Scientist: The target is an ArsR family transcriptional regulator from Acetobacteraceae: MSSAVRRALLEDRRWFVLDAIAQMADRRLNADIILMILRNMGRPAGVDDIREDLEHLEREGCVTLERMNVSPGRSLWVATLTAEGLQVRDNTREVPGVALRRPL

The starting binder is a nanobody, numbered sequentially along its chain: QLQLQESGPGLVKPSETLSLTCTVSGGSVSSRFSSWGWIRQPPGKGLEWIGDIFYDGFTIYNPSLENRVTISVDTSKNQFSLKLSSVTAADTAVYYCARHRFTTSGVLLDYVRGQGTLVTVSS

Colleague: All structures and outcomes here are computed rather than measured, so real binding may differ.

Scientist: The first step is D52→I in the binder's CDR2, where the aspartate forms a salt bridge with target R74. Is the prediction beneficial, detrimental or neutral?

Colleague: Detrimental, so the start remains our reference, the best design so far. The variant cannot be placed confidently on the target. Isoleucine has no charge to pair with arginine, which probably explains the loss.

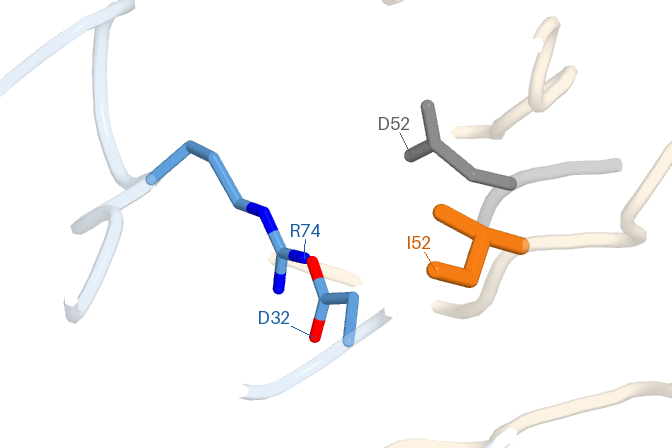
Binder change D52→I is shown near target D32 and R74, with the old side chain gray, the new one orange and target residues blue. Throughout, dashed lines are the polar contacts of just the one model drawn; the discussion ignores those that don't recur across predictions.

Scientist: In CDR3, binder F102 rests on target L76, and binder Y111 on target S71 and P72. Does F102→L + Y111→W gain affinity?

Colleague: No, predicted affinity falls, and no reliable pose emerges. Leucine may fill too little space or tryptophan too much, but their effects cannot be separated.

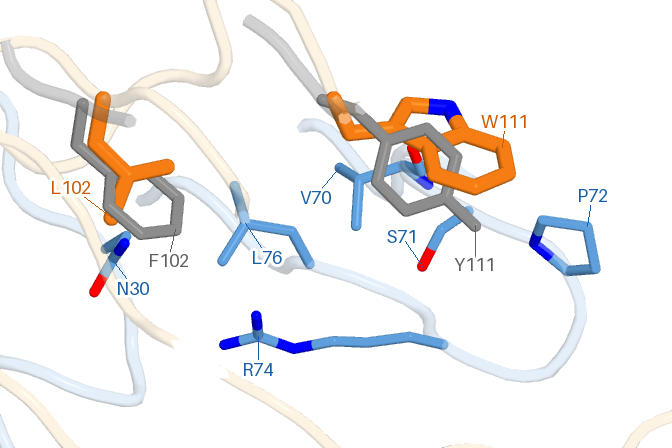
F102→L + Y111→W is shown with target S71, P72 and L76.

Scientist: Binder H100, also in CDR3, lies against target V70 and S71 and hydrogen-bonds to S71 and R74. Would H100→Q tighten or loosen the grip?

Colleague: Loosen it, by prediction, leaving the new contacts uncertain. Glutamine can still form hydrogen bonds, so histidine's flat ring may be what is missed.

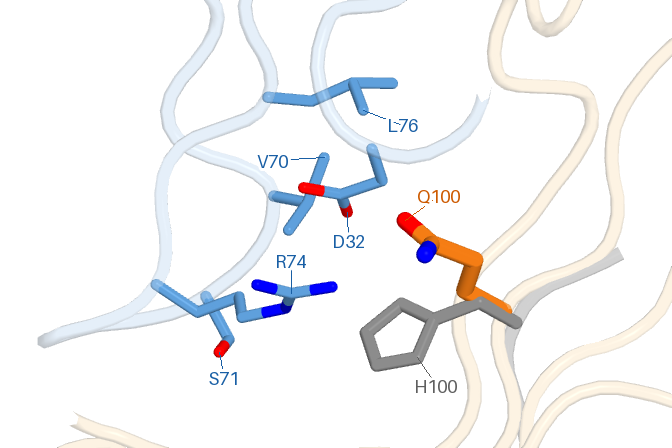
H100→Q appears beside target V70, S71 and R74.

Scientist: H100→D + V107→I replaces that histidine along with a CDR3 valine touching target V78. Which label fits?

Colleague: Detrimental in the prediction, with no dependable pose. Losing the ring or enlarging the valine could each disturb the fit.

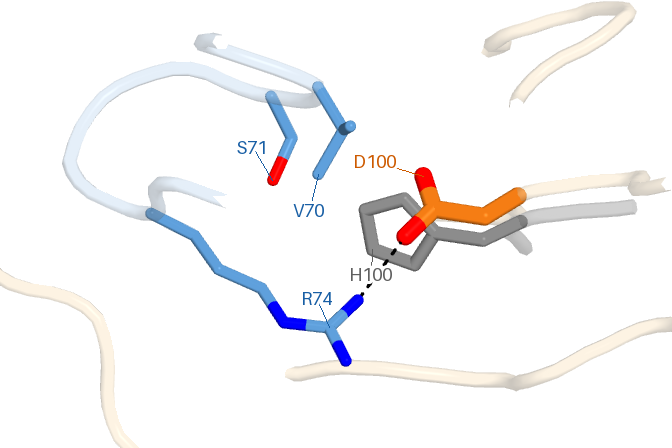
The H100→D part of the pair is shown with target V70, S71 and R74.

Scientist: Does D52→T, replacing the binder's salt bridge partner for target R74, improve affinity?

Colleague: No, it is expected to reduce it, and the binder's placement is uncertain. Threonine's hydroxyl is polar, but apparently no substitute for a negative charge.

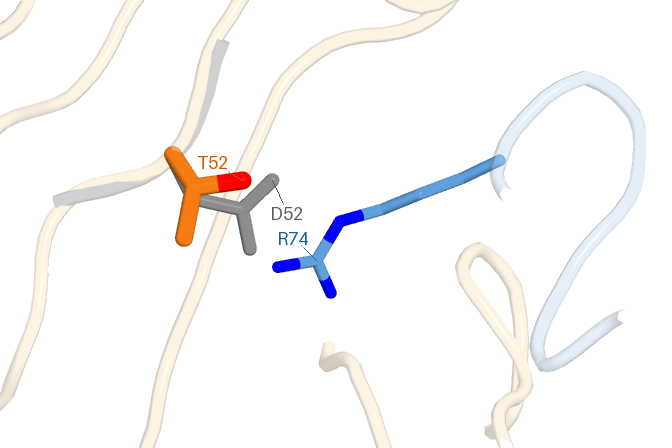
D52→T is laid onto the reference pose beside target R74.

Scientist: Would F102→N, removing the binder's ring from target L76, tighten or loosen the hold?

Colleague: The modelled hold loosens, without a trustworthy pose. Small, polar asparagine is probably a poor partner for a hydrophobic leucine.

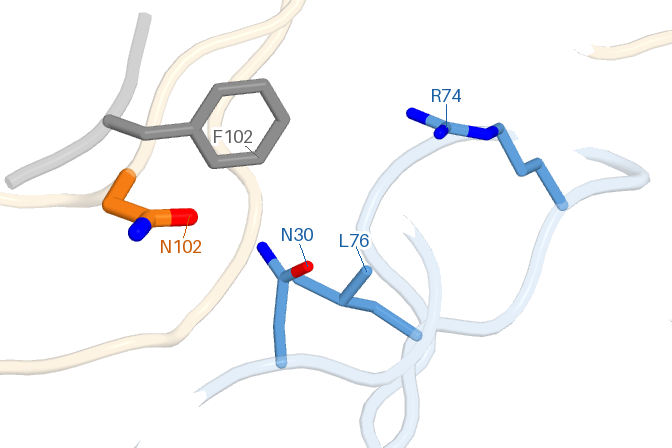
F102→N is overlaid on the reference pose near target N30, R74 and L76.

Scientist: F102→H offers target L76 a different ring. Beneficial, detrimental or neutral?

Colleague: Predicted to be detrimental, and the contacts are unresolved. Histidine is smaller and more polar than phenylalanine, suggesting that this position needs a broad hydrophobic surface.

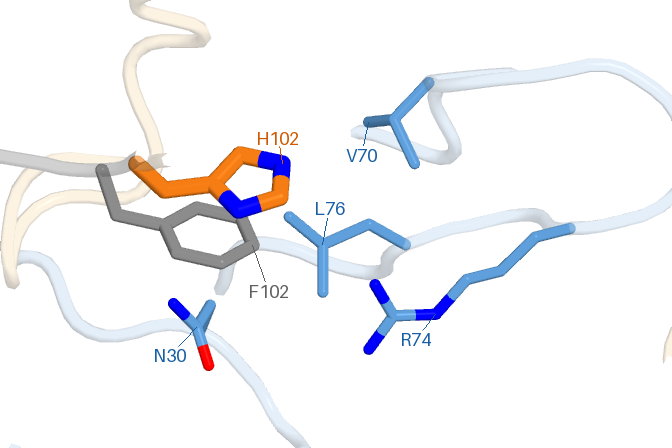
F102→H is shown among target N30, V70, R74 and L76.

Scientist: Binder F58 in CDR2 lies against L35, M36 and R39 on a target helix. Is F58→L a gain-of-affinity change?

Colleague: No, computed affinity drops, and no confident arrangement emerges. Leucine remains hydrophobic, but may not span that stretch of helix as the ring does.

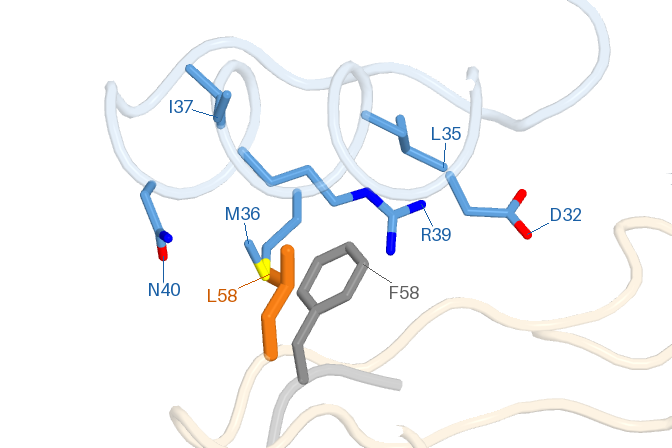
F58→L appears with target L35, M36 and R39.

Scientist: D52→Q + Y111→L alters the binder's salt bridge to target R74 and its ring against target S71 and P72. Tighter or looser?

Colleague: Looser, as predicted here, with no reliable pose. The lost charge is a plausible cause given the other changes at 52, though leucine may contribute.

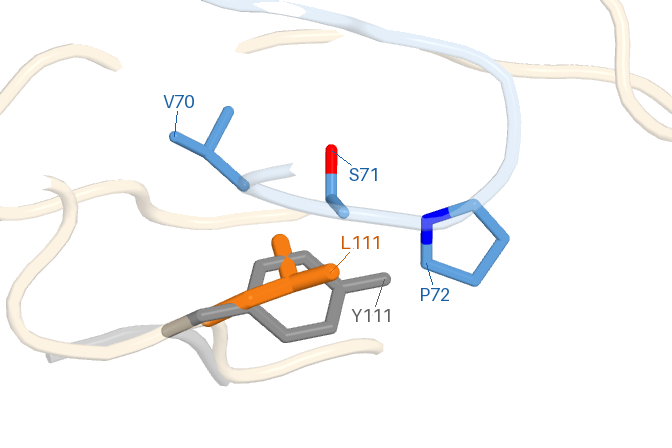
The Y111→L part is laid onto the reference pose near target V70, S71 and P72.

Scientist: Binder G106 in CDR3 hydrogen-bonds through its backbone to target N30. How would you label G106→W?

Colleague: Neutral in the prediction, so it is not kept. Tryptophan preserves that bond and reaches target L29 and I33. However, binder F54 loses contact with target D32, binder F102 leaves target L76, and binder S105 loses its backbone bond with target N30. The gains and losses seem to cancel.

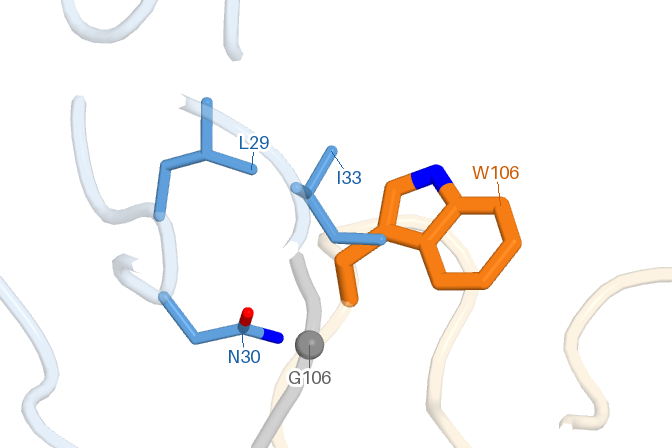
G106→W is shown with target L29, N30 and I33.

Scientist: Binder F54 in CDR2 rests against target D32. Does F54→Y raise affinity?

Colleague: Yes, predicted affinity improves, and this becomes the reference. Tyrosine still lies against target D32, also reaches M36, and hydrogen-bonds to D32 and R74. The added hydroxyl probably gives those charged residues a polar partner without sacrificing the ring's packing.

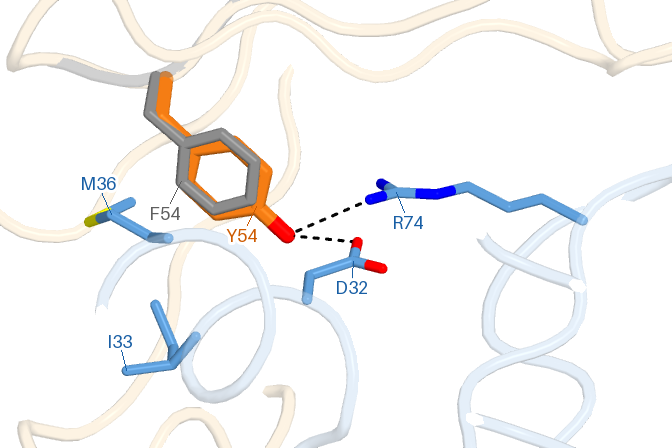
F54→Y appears among target D32, M36 and R74.

Scientist: Binder L108 in CDR3 touches target V70. Would L108→P tighten or loosen the grip?

Colleague: Tighten it, by prediction, so it joins Y54 in the reference. Proline nestles against target strand residues M68, V70 and L76. In the framework, binder W49 gains a backbone hydrogen bond with target G73, and binder P63 meets target V47. Some packing is lost, between binder Y54, F58 and H100 and target M36, R39 and S71, respectively. Proline's constrained backbone may hold the loop in a shape that suits the hydrophobic patch.

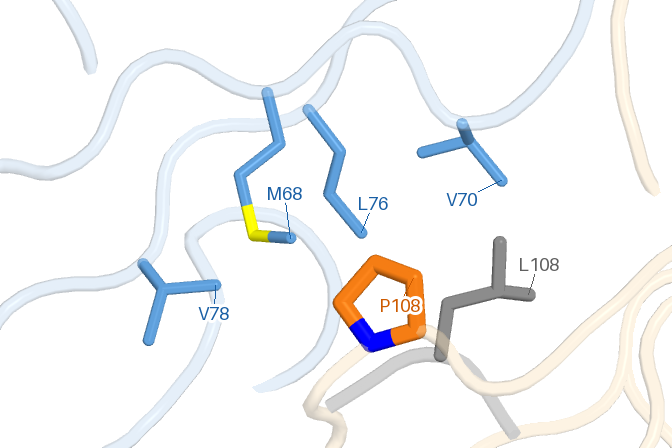
L108→P is shown with target M68, V70 and L76.

Scientist: In this reference, binder H100 touches target V70 and hydrogen-bonds to S71 and R74. Is H100→D alone beneficial, detrimental or neutral?

Colleague: Computed to be detrimental. Yet aspartate still touches target V70, bonds to the side chain and backbone of S71, and forms a salt bridge with R74. These contacts do not explain the decline.

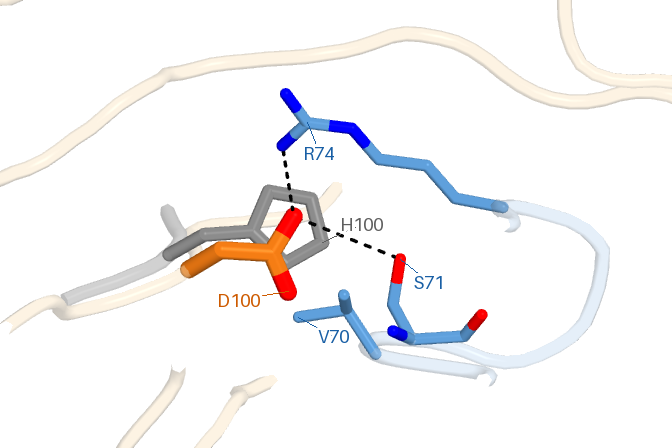
H100→D appears beside target V70, S71 and R74.

Scientist: H100→D + V107→L adds a change at the binder valine that now only grazes target R28 and V78. Does the pair gain affinity?

Colleague: No, predicted affinity falls far below the reference. Leucine settles against both target residues, and binder F58 regains target R39. But aspartate keeps only its salt bridge to target R74, and binder F102 leaves target L76. Since H100→D alone costs less, the larger leucine may be displacing the loop in this combination.

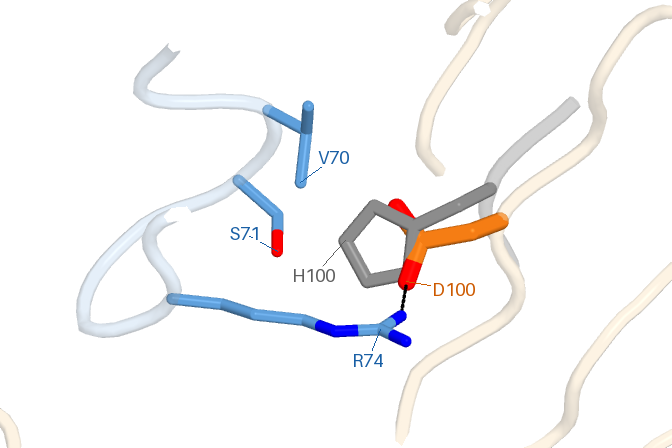
H100→D, from the pair with V107→L, is shown with target V70, S71 and R74.

Scientist: H100→W puts a larger ring where the binder meets target V70, S71 and R74. Would the grip tighten or loosen?

Colleague: It is expected to loosen. Tryptophan bonds to target S71 and lies against S71 and R74, but loses the V70 contact and the R74 hydrogen bond. Binder D52 also stops packing against that arginine. The double ring may be too bulky to sit well here.

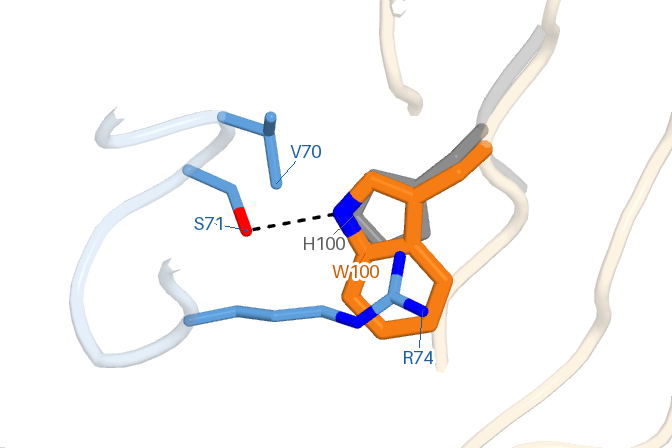
H100→W is drawn with target V70, S71 and R74.

Scientist: Binder D52 both presses against target R74 and forms the salt bridge. What label does D52→N get?

Colleague: Strongly detrimental in the prediction. Asparagine hardly reaches the arginine, and binder W49 loses its backbone bond with target G73. Because asparagine is nearly the same size as aspartate, this is the clearest sign that the charge matters.

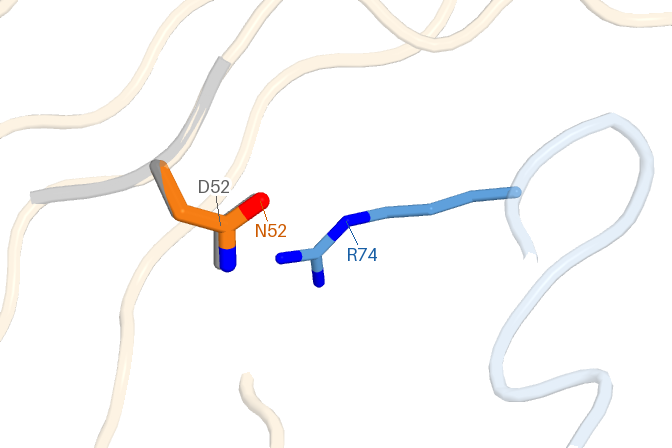
D52→N is shown beside target R74.

Scientist: Binder Y111 lies against target S71 and P72. Is Y111→H a gain in affinity?

Colleague: No, modelled affinity is about the same, and the reference keeps tyrosine. Histidine touches the same two residues, so a smaller flat ring seems sufficient.

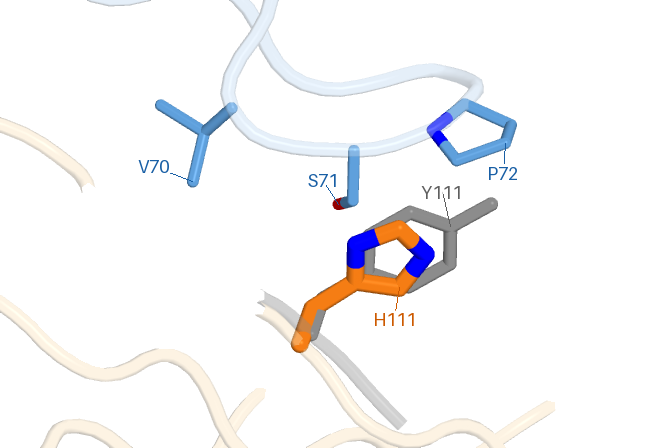
Y111→H appears with target V70, S71 and P72.

Scientist: Binder D56 in CDR2 just brushes target M36, while binder H100 touches target V70 and bonds to S71 and R74. Would D56→N + H100→Y tighten or loosen the hold?

Colleague: Tighten it, by prediction, and both enter the reference. Asparagine still only brushes target M36. Tyrosine lies across target V70, S71 and R74, keeping the S71 hydrogen bond, and binder F58 regains target R39. Tyrosine's broader packing is a plausible reason, but removing the charge at 56 could also matter, and neither change is tested alone.

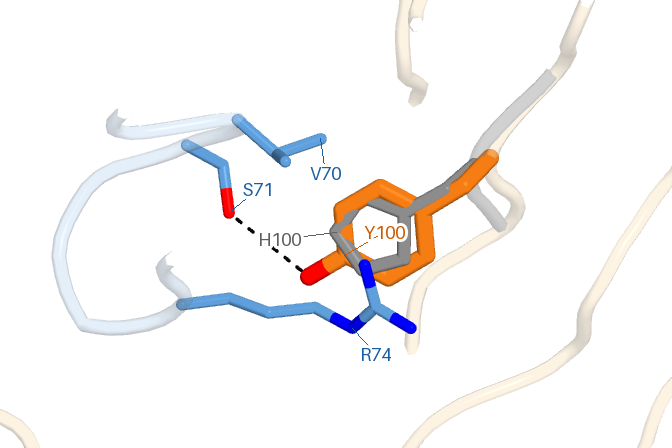
The H100→Y part of the pair is shown with target V70, S71 and R74.

Scientist: Y100→I replaces that binder ring, which covers target V70, S71 and R74 and bonds to S71. Beneficial, detrimental or neutral?

Colleague: Predicted to be detrimental, so tyrosine stays. Isoleucine touches target V70 and R74 but loses S71. Packing also lapses between binder D52 and target R74, and between binder Y111 and target P72. Hydrophobic bulk alone seems insufficient here.

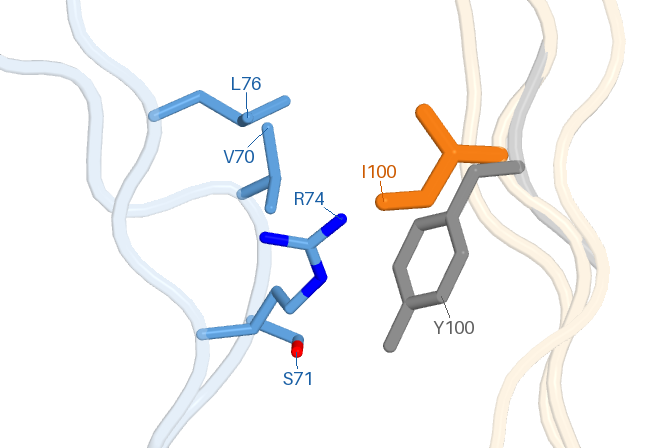
Y100→I is drawn among target V70, S71, R74 and L76.

Scientist: Which design is best overall?

Colleague: The one carrying F54→Y + D56→N + H100→Y + L108→P, which has a confidently modelled interface and is predicted to bind far better than the start: QLQLQESGPGLVKPSETLSLTCTVSGGSVSSRFSSWGWIRQPPGKGLEWIGDIYYNGFTIYNPSLENRVTISVDTSKNQFSLKLSSVTAADTAVYYCARYRFTTSGVPLDYVRGQGTLVTVSS

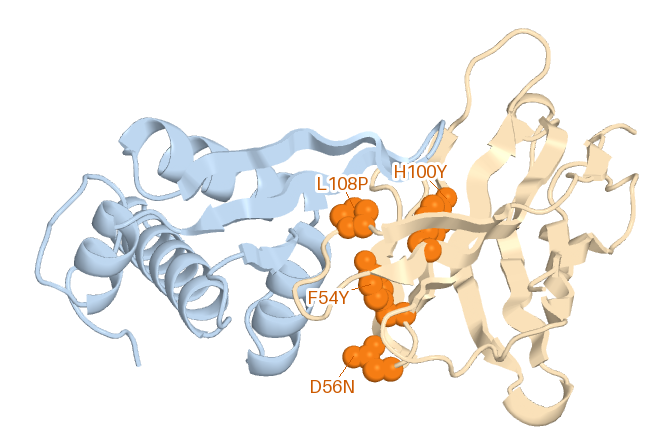
The whole final complex is shown with the target pale blue, the binder pale orange and side chains that differ from the start as orange spheres.

Scientist: What does this target want from a binder?

Colleague: Around target R74, the predictions favor a negative charge at binder 52 and a single aromatic ring with a polar group at binder 100. Tyrosine does best there, with the caveat that it arrives together with binder N56. Against the target helix, they favor binder Y54, whose hydroxyl meets target D32, and binder F58, which covers target L35, M36 and R39.

On the target strands, they favor a large hydrophobic ring at binder 102 and proline at 108. Tyrosine or histidine at binder 111 suits target S71 and P72. Binder S105 and G106 add hydrogen bonds around target N30, while binder L47, W49, I60 and P63 supply further contacts, though of these only 106 is varied.

The predictions argue against neutralizing binder 52, shrinking the rings at 58 or 102, and putting a ringless or oversized side chain at 100. Extra bulk at 106 or 107 brings no predicted benefit in these variants, so a new contact is best judged alongside those it displaces.